Engineer: The target is the chaperone-modulator protein CbpM from Pseudomonadota, with this sequence: MIVLDEEEITLADLTRTCRVRTEWVMELVDEGVIEPRSHAGPQWRFSATSIVRIQKAQRLQSDLGVNVPGIALALQLLDRIDNLESRLRAASVRPELHDHDDD

The starting binder is a 71-residue minibinder: SYVEEAARELRDLLNRAAATGSPRDIETARRYLRELGPLLLGEDRRPPRERRRAIREILERLRAERAAASQ

Structure prediction before any mutation:
């Protein structure tokens, strides 16, 4: 059973799921691309949402050839760009909800 | 191809900005990542011909700016 937003996964599960090397994931942690939820104990644990962020990092490396420090910067910039564009879109577009005036 | 060339230019902007930490380099990388990122990462939904044209136009602008800045 996996609860995506609240479930932790091990480093081994993360690397197997994303098909990446452990050493590369550790570089991503060192650069702040992803953050383990706990540093206690013998194994790092991550939020399952880290899968999405690792997949984005892998695309930047494989598709564009960006090194890990550049990946960290790129993801920070993309987060800010996505946040701004989402807020502009929300301000410009009303939801398409049917209006049934049920009260 | 110009798609591959644009990818290399964006990569170089990102890697340079990360290495230098310069506010100027970071701002340049931000501008071109905003324009090229969706096109190069497959997130833009325009028809392929329009995407390729947009990539070419942005690449030409990027190269003109870099040429002017290096003088």
């Amino acid at each position: 059973m996996i609860v995506l937003d609240e479930e932790e996964i091990t480093l081994a599960d993360l690397t197997r799921t994303c098909r990446v090397r452990t050493e590369w994931v550790m570089e991503l942690v060192d650069e702040g691309v992803i953050e383990p939820r706990s540093h206690a104990g013998p194994q790092w644990r991550f939020s399952a949402t880290s899968i999405v962020r690792i997949q984005k990092a892998q695309r930047l490396q494989s598709d564009l050839g960006v090194n890990v420090p550049g990946i960290a910067l790129a993801l920070q910039l993309l987060d800010r760009i996505d946040n701004l564009e989402s807020r502009l879109r929300a301000a410009s577009v009303r939801p398409e909800l049917h209006d049934h005036d049920d009260d | 191809s110009y798609v591959e060339e644009a990818a290399r230019e964006l990569r170089d902007l990102l890697n340079r900005a990360a290495a230098t930490g310069s506010p100027r380099d970071i701002e340049t990388a931000r501008r071109y990542l905003r324009e090229l990122g969706p096109l190069l990462l497959g997130e833009d939904r325009r028809p392929p011909r329009e995407r390729r044209r947009a990539i070419r136009e942005i690449l030409e602008r990027l190269r003109a700016e870099r040429a002017a800045a290096s003088q």

Where does it sit?

Analyst: On a largely hydrophobic patch of CbpM, made of helical residues R59, L60, D63, L64, P69, G70, L73, A74, L77, L78 and I81, plus the G65–V66–N67 loop. The binder covers it with its first two helices and the loop after them. All structures and binding outcomes here are computed estimates, and none has been measured.

Engineer: Weaker or stronger: the binder with N15L and A18S?

Analyst: Weaker, by prediction. Both sit in the binder's helix 1, where N15 hydrogen-bonds to the backbone of target N67 and A18 rests against target P69 and L73. Leucine's side chain cannot make that bond, and serine puts a hydroxyl by a nonpolar surface. Either could hurt, but the mutant has no reliable pose to show which. The starting design remains the parent.

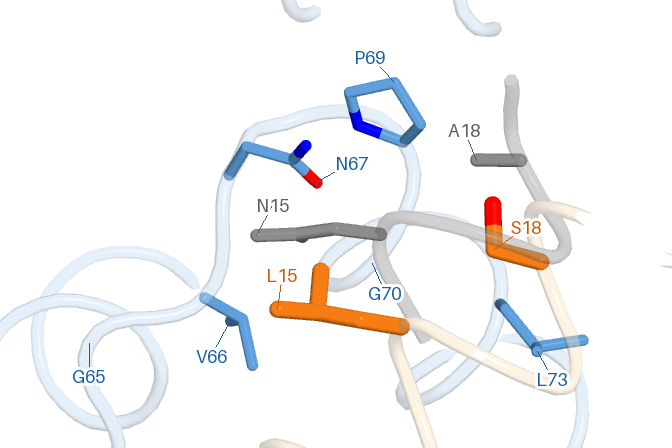
N15L and A18S near target N67, P69 and L73, with old side chains in gray, new ones in orange and target residues in blue. Only one of the repeated predictions is pictured each time, with dashes for its possible hydrogen bonds; the description keeps to bonds found in a majority of the models.

Engineer: Do L14V and L33W strengthen binding?

Analyst: No, predicted binding gets weaker, and both are dropped. Binder L14 in helix 1 touches target V66 and A74, while L33 in helix 2 meets A74, L77 and L78. Valine may fall short and tryptophan may crowd the patch, though the mutant's placement is too uncertain to tell.

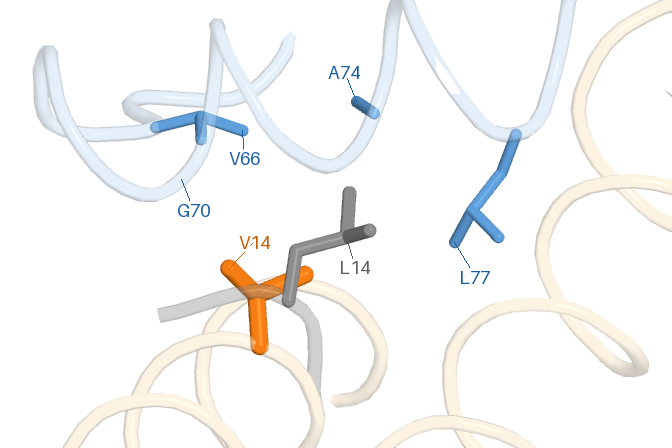
L14V near target V66 and A74, with the mutant laid onto the parent's pose.

Engineer: Real talk, are R34K and A54L bad news for binding?

Analyst: No, good news: predicted binding rises. In helix 2, lysine lies against target I81 as arginine did, since both have a hydrocarbon stem suited to it. Position 54 in helix 3 has no lasting target contact either way. Elsewhere, binder E43 gains a salt bridge with target R59, which may help, though I can't assign it to either edit. This mutant becomes the parent.

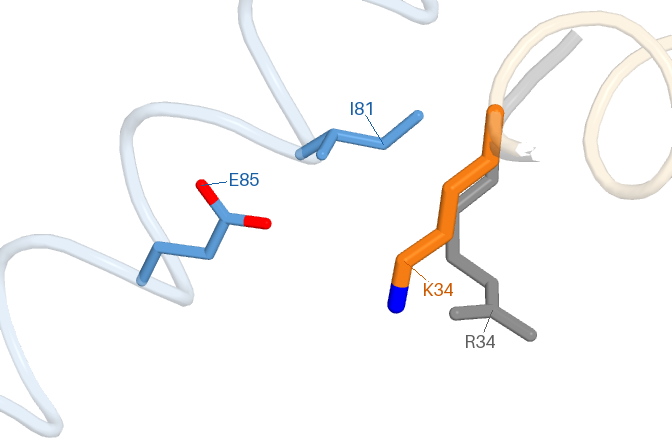
R34K beside target I81 and E85.

Engineer: True or false: A7T with L41I makes a weaker binder.

Analyst: True, it is predicted to be much weaker. Binder A7 in helix 1 only grazes target L64, while L41, in the loop after helix 2, sits against it. Both replacements branch close to the backbone, which may spoil the fit around that leucine. No dependable pose emerges, and the parent stays.

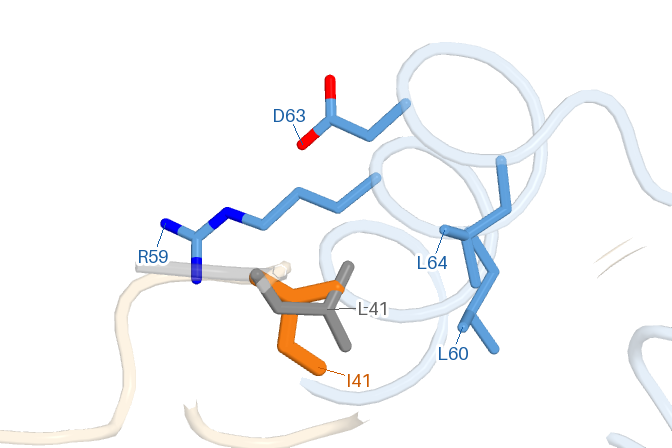
L41I near target R59, L60, D63 and L64.

Engineer: Weaker or stronger with L14V and N15L together?

Analyst: Much weaker in the prediction, with no settled pose. The pair shortens the side chain touching target V66 and A74 and removes the amide that bonds to N67. That could loosen the hold on the target's loop at two neighboring points. Neither edit is kept.

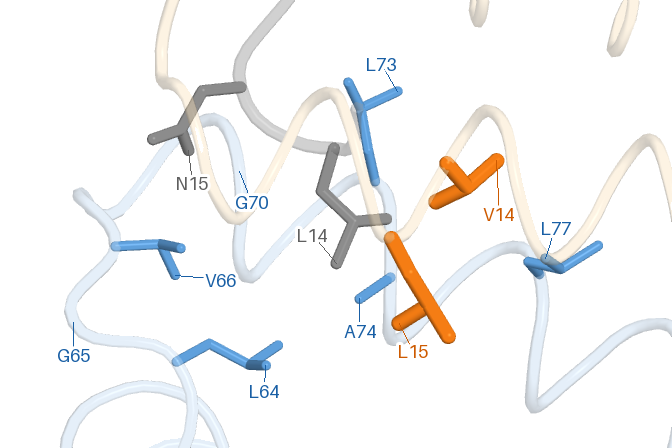
L14V and N15L near target G65, V66, G70 and A74.

Engineer: Does T28P strengthen binding?

Analyst: No, modelled binding gets weaker, and the pose becomes uncertain. Binder T28 makes no regular contact with CbpM, but it lies in helix 2. Proline lacks the backbone NH that a helix uses for hydrogen bonding, so it may disturb the helix carrying R30, L33 and K34. Threonine stays.

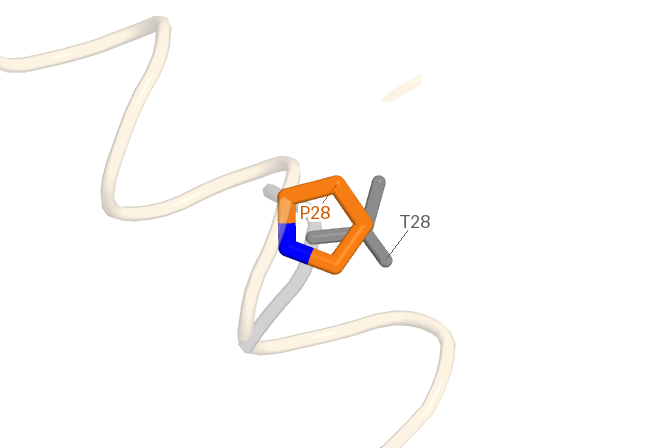
T28P, with no target residue close enough to draw.

Engineer: Are L41Y and A69S bad news?

Analyst: Yes, predicted binding suffers badly, so the parent is unchanged. Binder A69 in helix 3 has no stable target contact, whereas L41 touches target L64. A bulky ring with a hydroxyl may fit there less well than leucine. With two edits and no trustworthy pose, that is only an inference.

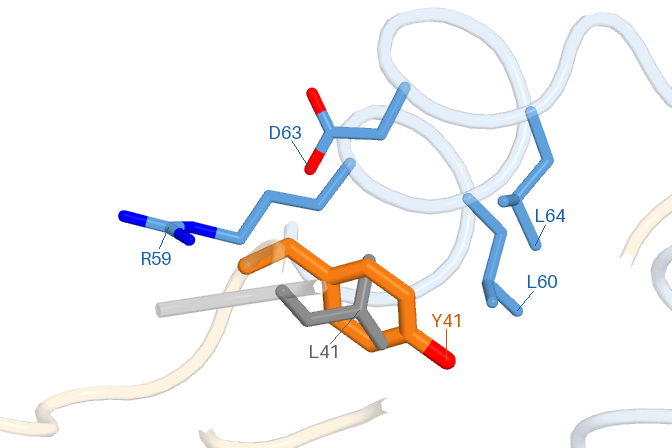
L41Y near target R59, L60, D63 and L64.

Engineer: True or false: A7G with L14F weakens binding.

Analyst: True, the predicted loss is large, and both are discarded. Glycine removes the methyl group that brushes target L64 and tends to loosen helices. Phenylalanine may be too big for the spot by target V66 and A74. The mutant can't be placed reliably, but both smaller and larger residues at 14 have now appeared in weaker pairs, hinting that size matters there.

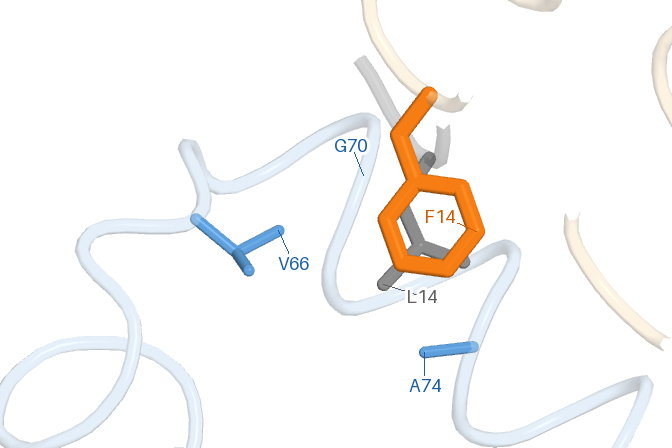
L14F near target V66, G70 and A74, with the mutant laid onto the parent's pose.

Engineer: Weaker or stronger: N15Y with K34F?

Analyst: Far weaker, as computed. Tyrosine can hydrogen-bond, but its hydroxyl is probably too far out to replace asparagine's link to target N67. Phenylalanine swaps a flexible chain on target I81 for a rigid ring. No clear pose shows how either is accommodated, and the parent keeps N15 and K34.

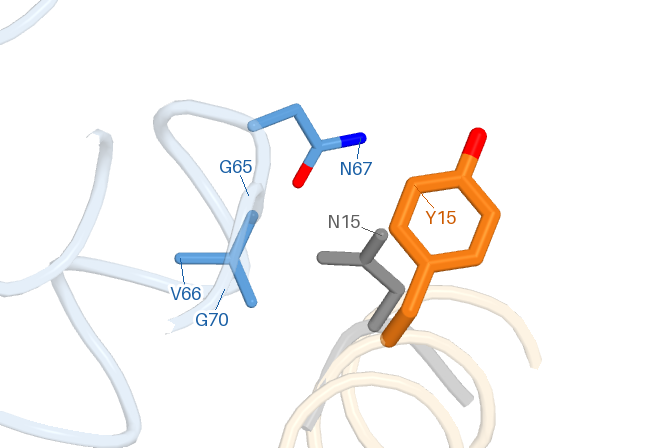
N15Y near target G65, V66, N67 and G70.

Engineer: Do E4R and Y32Q strengthen binding?

Analyst: Yes, they strengthen predicted binding by a wide margin. Position 4 in helix 1 and position 32 in helix 2 have no sustained target contact before or after, so the contacts don't explain it. Reversing a charge and replacing an aromatic ring might influence the binder's own fold, or its attraction to a target that is acidic overall. Both edits enter the parent, with the credit undivided.

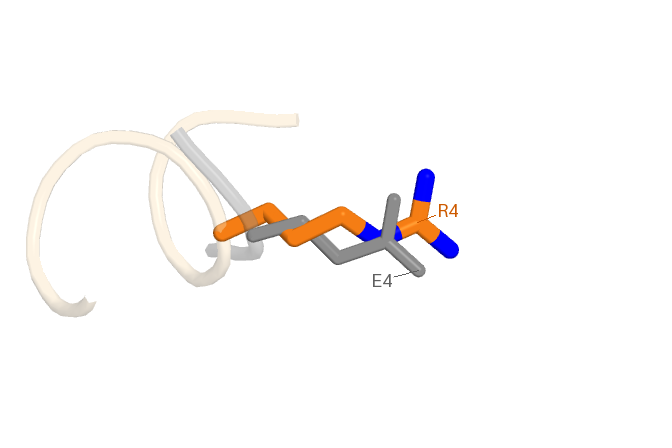
E4R, with no target residue near enough to show.

Engineer: Real talk, are R11Y and A18L bad news?

Analyst: Yes, binding is expected to suffer heavily. Binder R11 in helix 1 lies along target L64, G65 and V66, a stretch that a flexible chain may follow better than a ring. A18 may have little room to grow against target P69 and L73. The mutant finds no convincing pose, and neither edit carries forward.

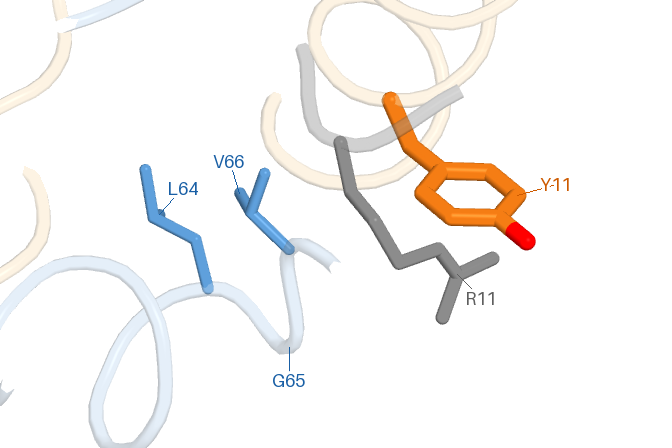
R11Y near target L64, G65 and V66, with the mutant laid onto the parent's pose.

Engineer: True or false: A29S with L33M makes a weaker binder.

Analyst: True, much weaker by prediction. In helix 2, binder L33 reaches target A74, L77 and L78, but methionine keeps only L78. Serine at 29 skims target L73 and L77, where alanine had no regular contact, and binder L14 picks up L73. Those additions apparently don't compensate. Leucine's branched tip may cover this patch better, although serine could share the blame. The parent stands.

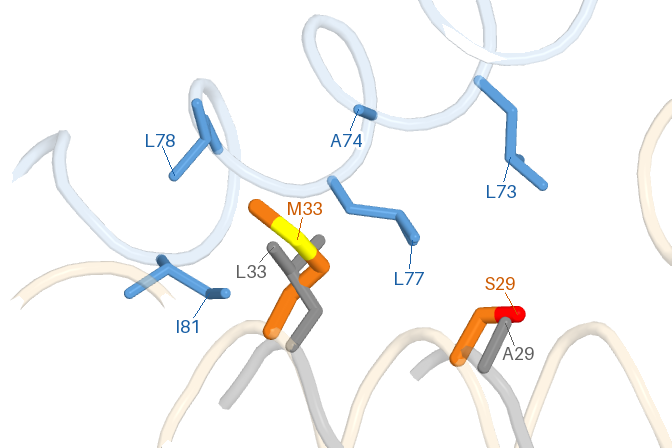
L33M and A29S near target L73, A74, L77 and L78, with the parent laid onto the mutant's pose.

Engineer: Weaker or stronger with L40I?

Analyst: Much weaker in the model. Isoleucine at this helix 2 position still touches target L64, but its neighbors rearrange: binder A7 now presses on L64, while binder L41 leaves L64 for target D63. Leucine and isoleucine are isomers, so shape is the likely cause, with the shifted branch costing L41 its hydrophobic partner. L40 stays.

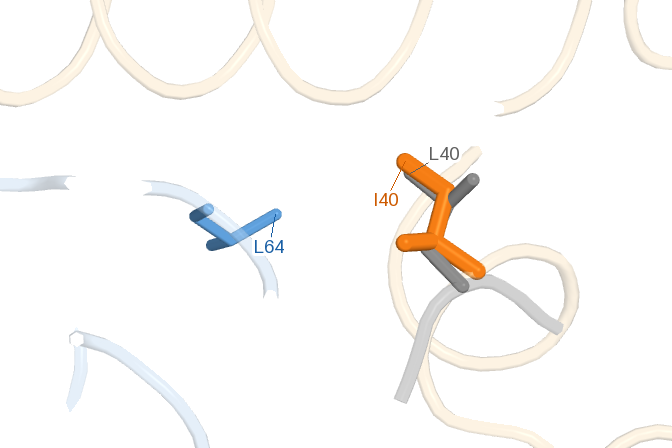
L40I beside target L64.

Engineer: Does A17G strengthen binding?

Analyst: Yes, it strengthens predicted binding. This helix 1 position only brushes target L73, as alanine or as glycine, but binder I26 in helix 2 now settles against L73. Removing the methyl may let those hydrophobic side chains meet, outweighing glycine's usual cost in a helix. The parent takes G17.

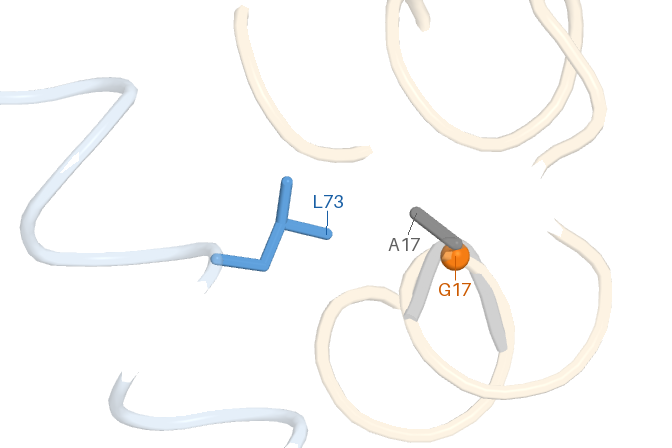
A17G beside target L73.

Engineer: Are S22D and T28P bad news?

Analyst: Yes, predicted binding suffers. Neither binder position, 22 in a loop or 28 in helix 2, holds a target contact before or after. Yet N15, which makes two hydrogen bonds to target N67 in this parent, loses one and keeps the bond to the backbone. An indirect shift is plausible, and T28P also did worse alone, but the aspartate's role is unresolved. Both are dropped.

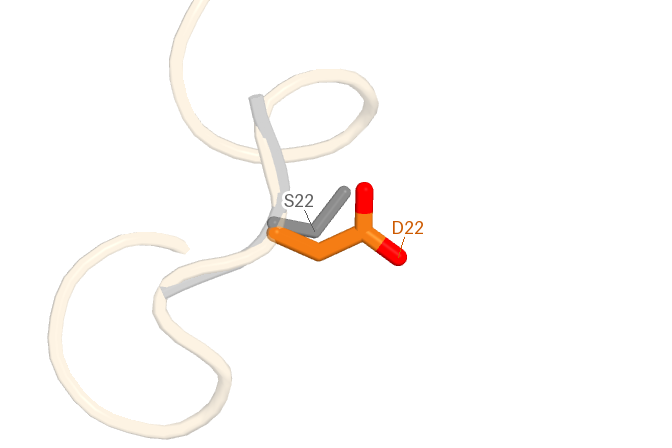
S22D, with no target residue close enough to draw.

Engineer: True or false: N15L with L33M weakens binding.

Analyst: True, the computed drop is large. Leucine at 15 gives up the amide behind the bonds to target N67, and methionine replaces the leucine spanning target A74, L77 and L78. The pose is unreliable, but each edit has also appeared in other weaker mutants. The parent is retained.

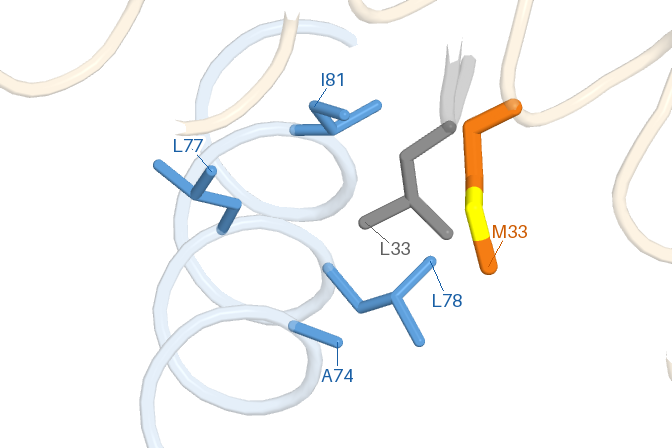
L33M near target A74, L77, L78 and I81.

Engineer: Which design comes out best overall?

Analyst: The one carrying E4R, A17G, Y32Q, R34K and A54L: SYVREAARELRDLLNRGAATGSPRDIETARRQLKELGPLLLGEDRRPPRERRRLIREILERLRAERAAASQ

It is predicted to bind far better than the starting design, and its interface is modelled with confidence.

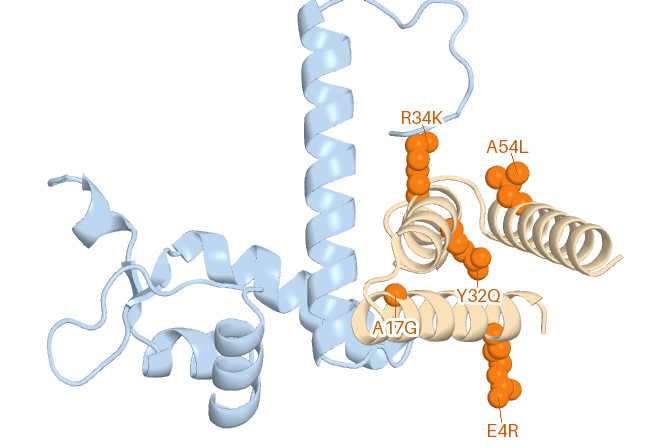
The final complex, with the target in pale blue, the binder in pale orange and side chains that differ from the start as orange spheres.

Engineer: So what does this target want from a binder?

Analyst: The predictions favor closely fitted aliphatic side chains. Binder L10, L40 and L41 gather around target L64, with L41 also reaching R59 and L60. L14 covers V66 and A74, and L33 spans A74, L77 and L78. Near target L73, they favor small residues, G17 and A18, with I26 making contact alongside.

Polar side chains complete the interface. Binder N15 supplies a compact amide for target N67, and E43 a negative charge for R59. The long, flexible R11, R30 and K34 lie against the target's L64–V66 stretch, L77 and I81, respectively. R4, Q32 and L54 are worth keeping, though each came in a pair and none holds a target contact.

The predictions disfavor isoleucine at 40 and proline at 28, each weaker on its own. Evidence from paired edits also argues against replacing N15, enlarging A18 or making it polar, putting aromatic rings at 11 or 34, and reshaping the leucines at 14, 33 and 41. On this surface, even another hydrophobic residue of the same size can be a poor substitute.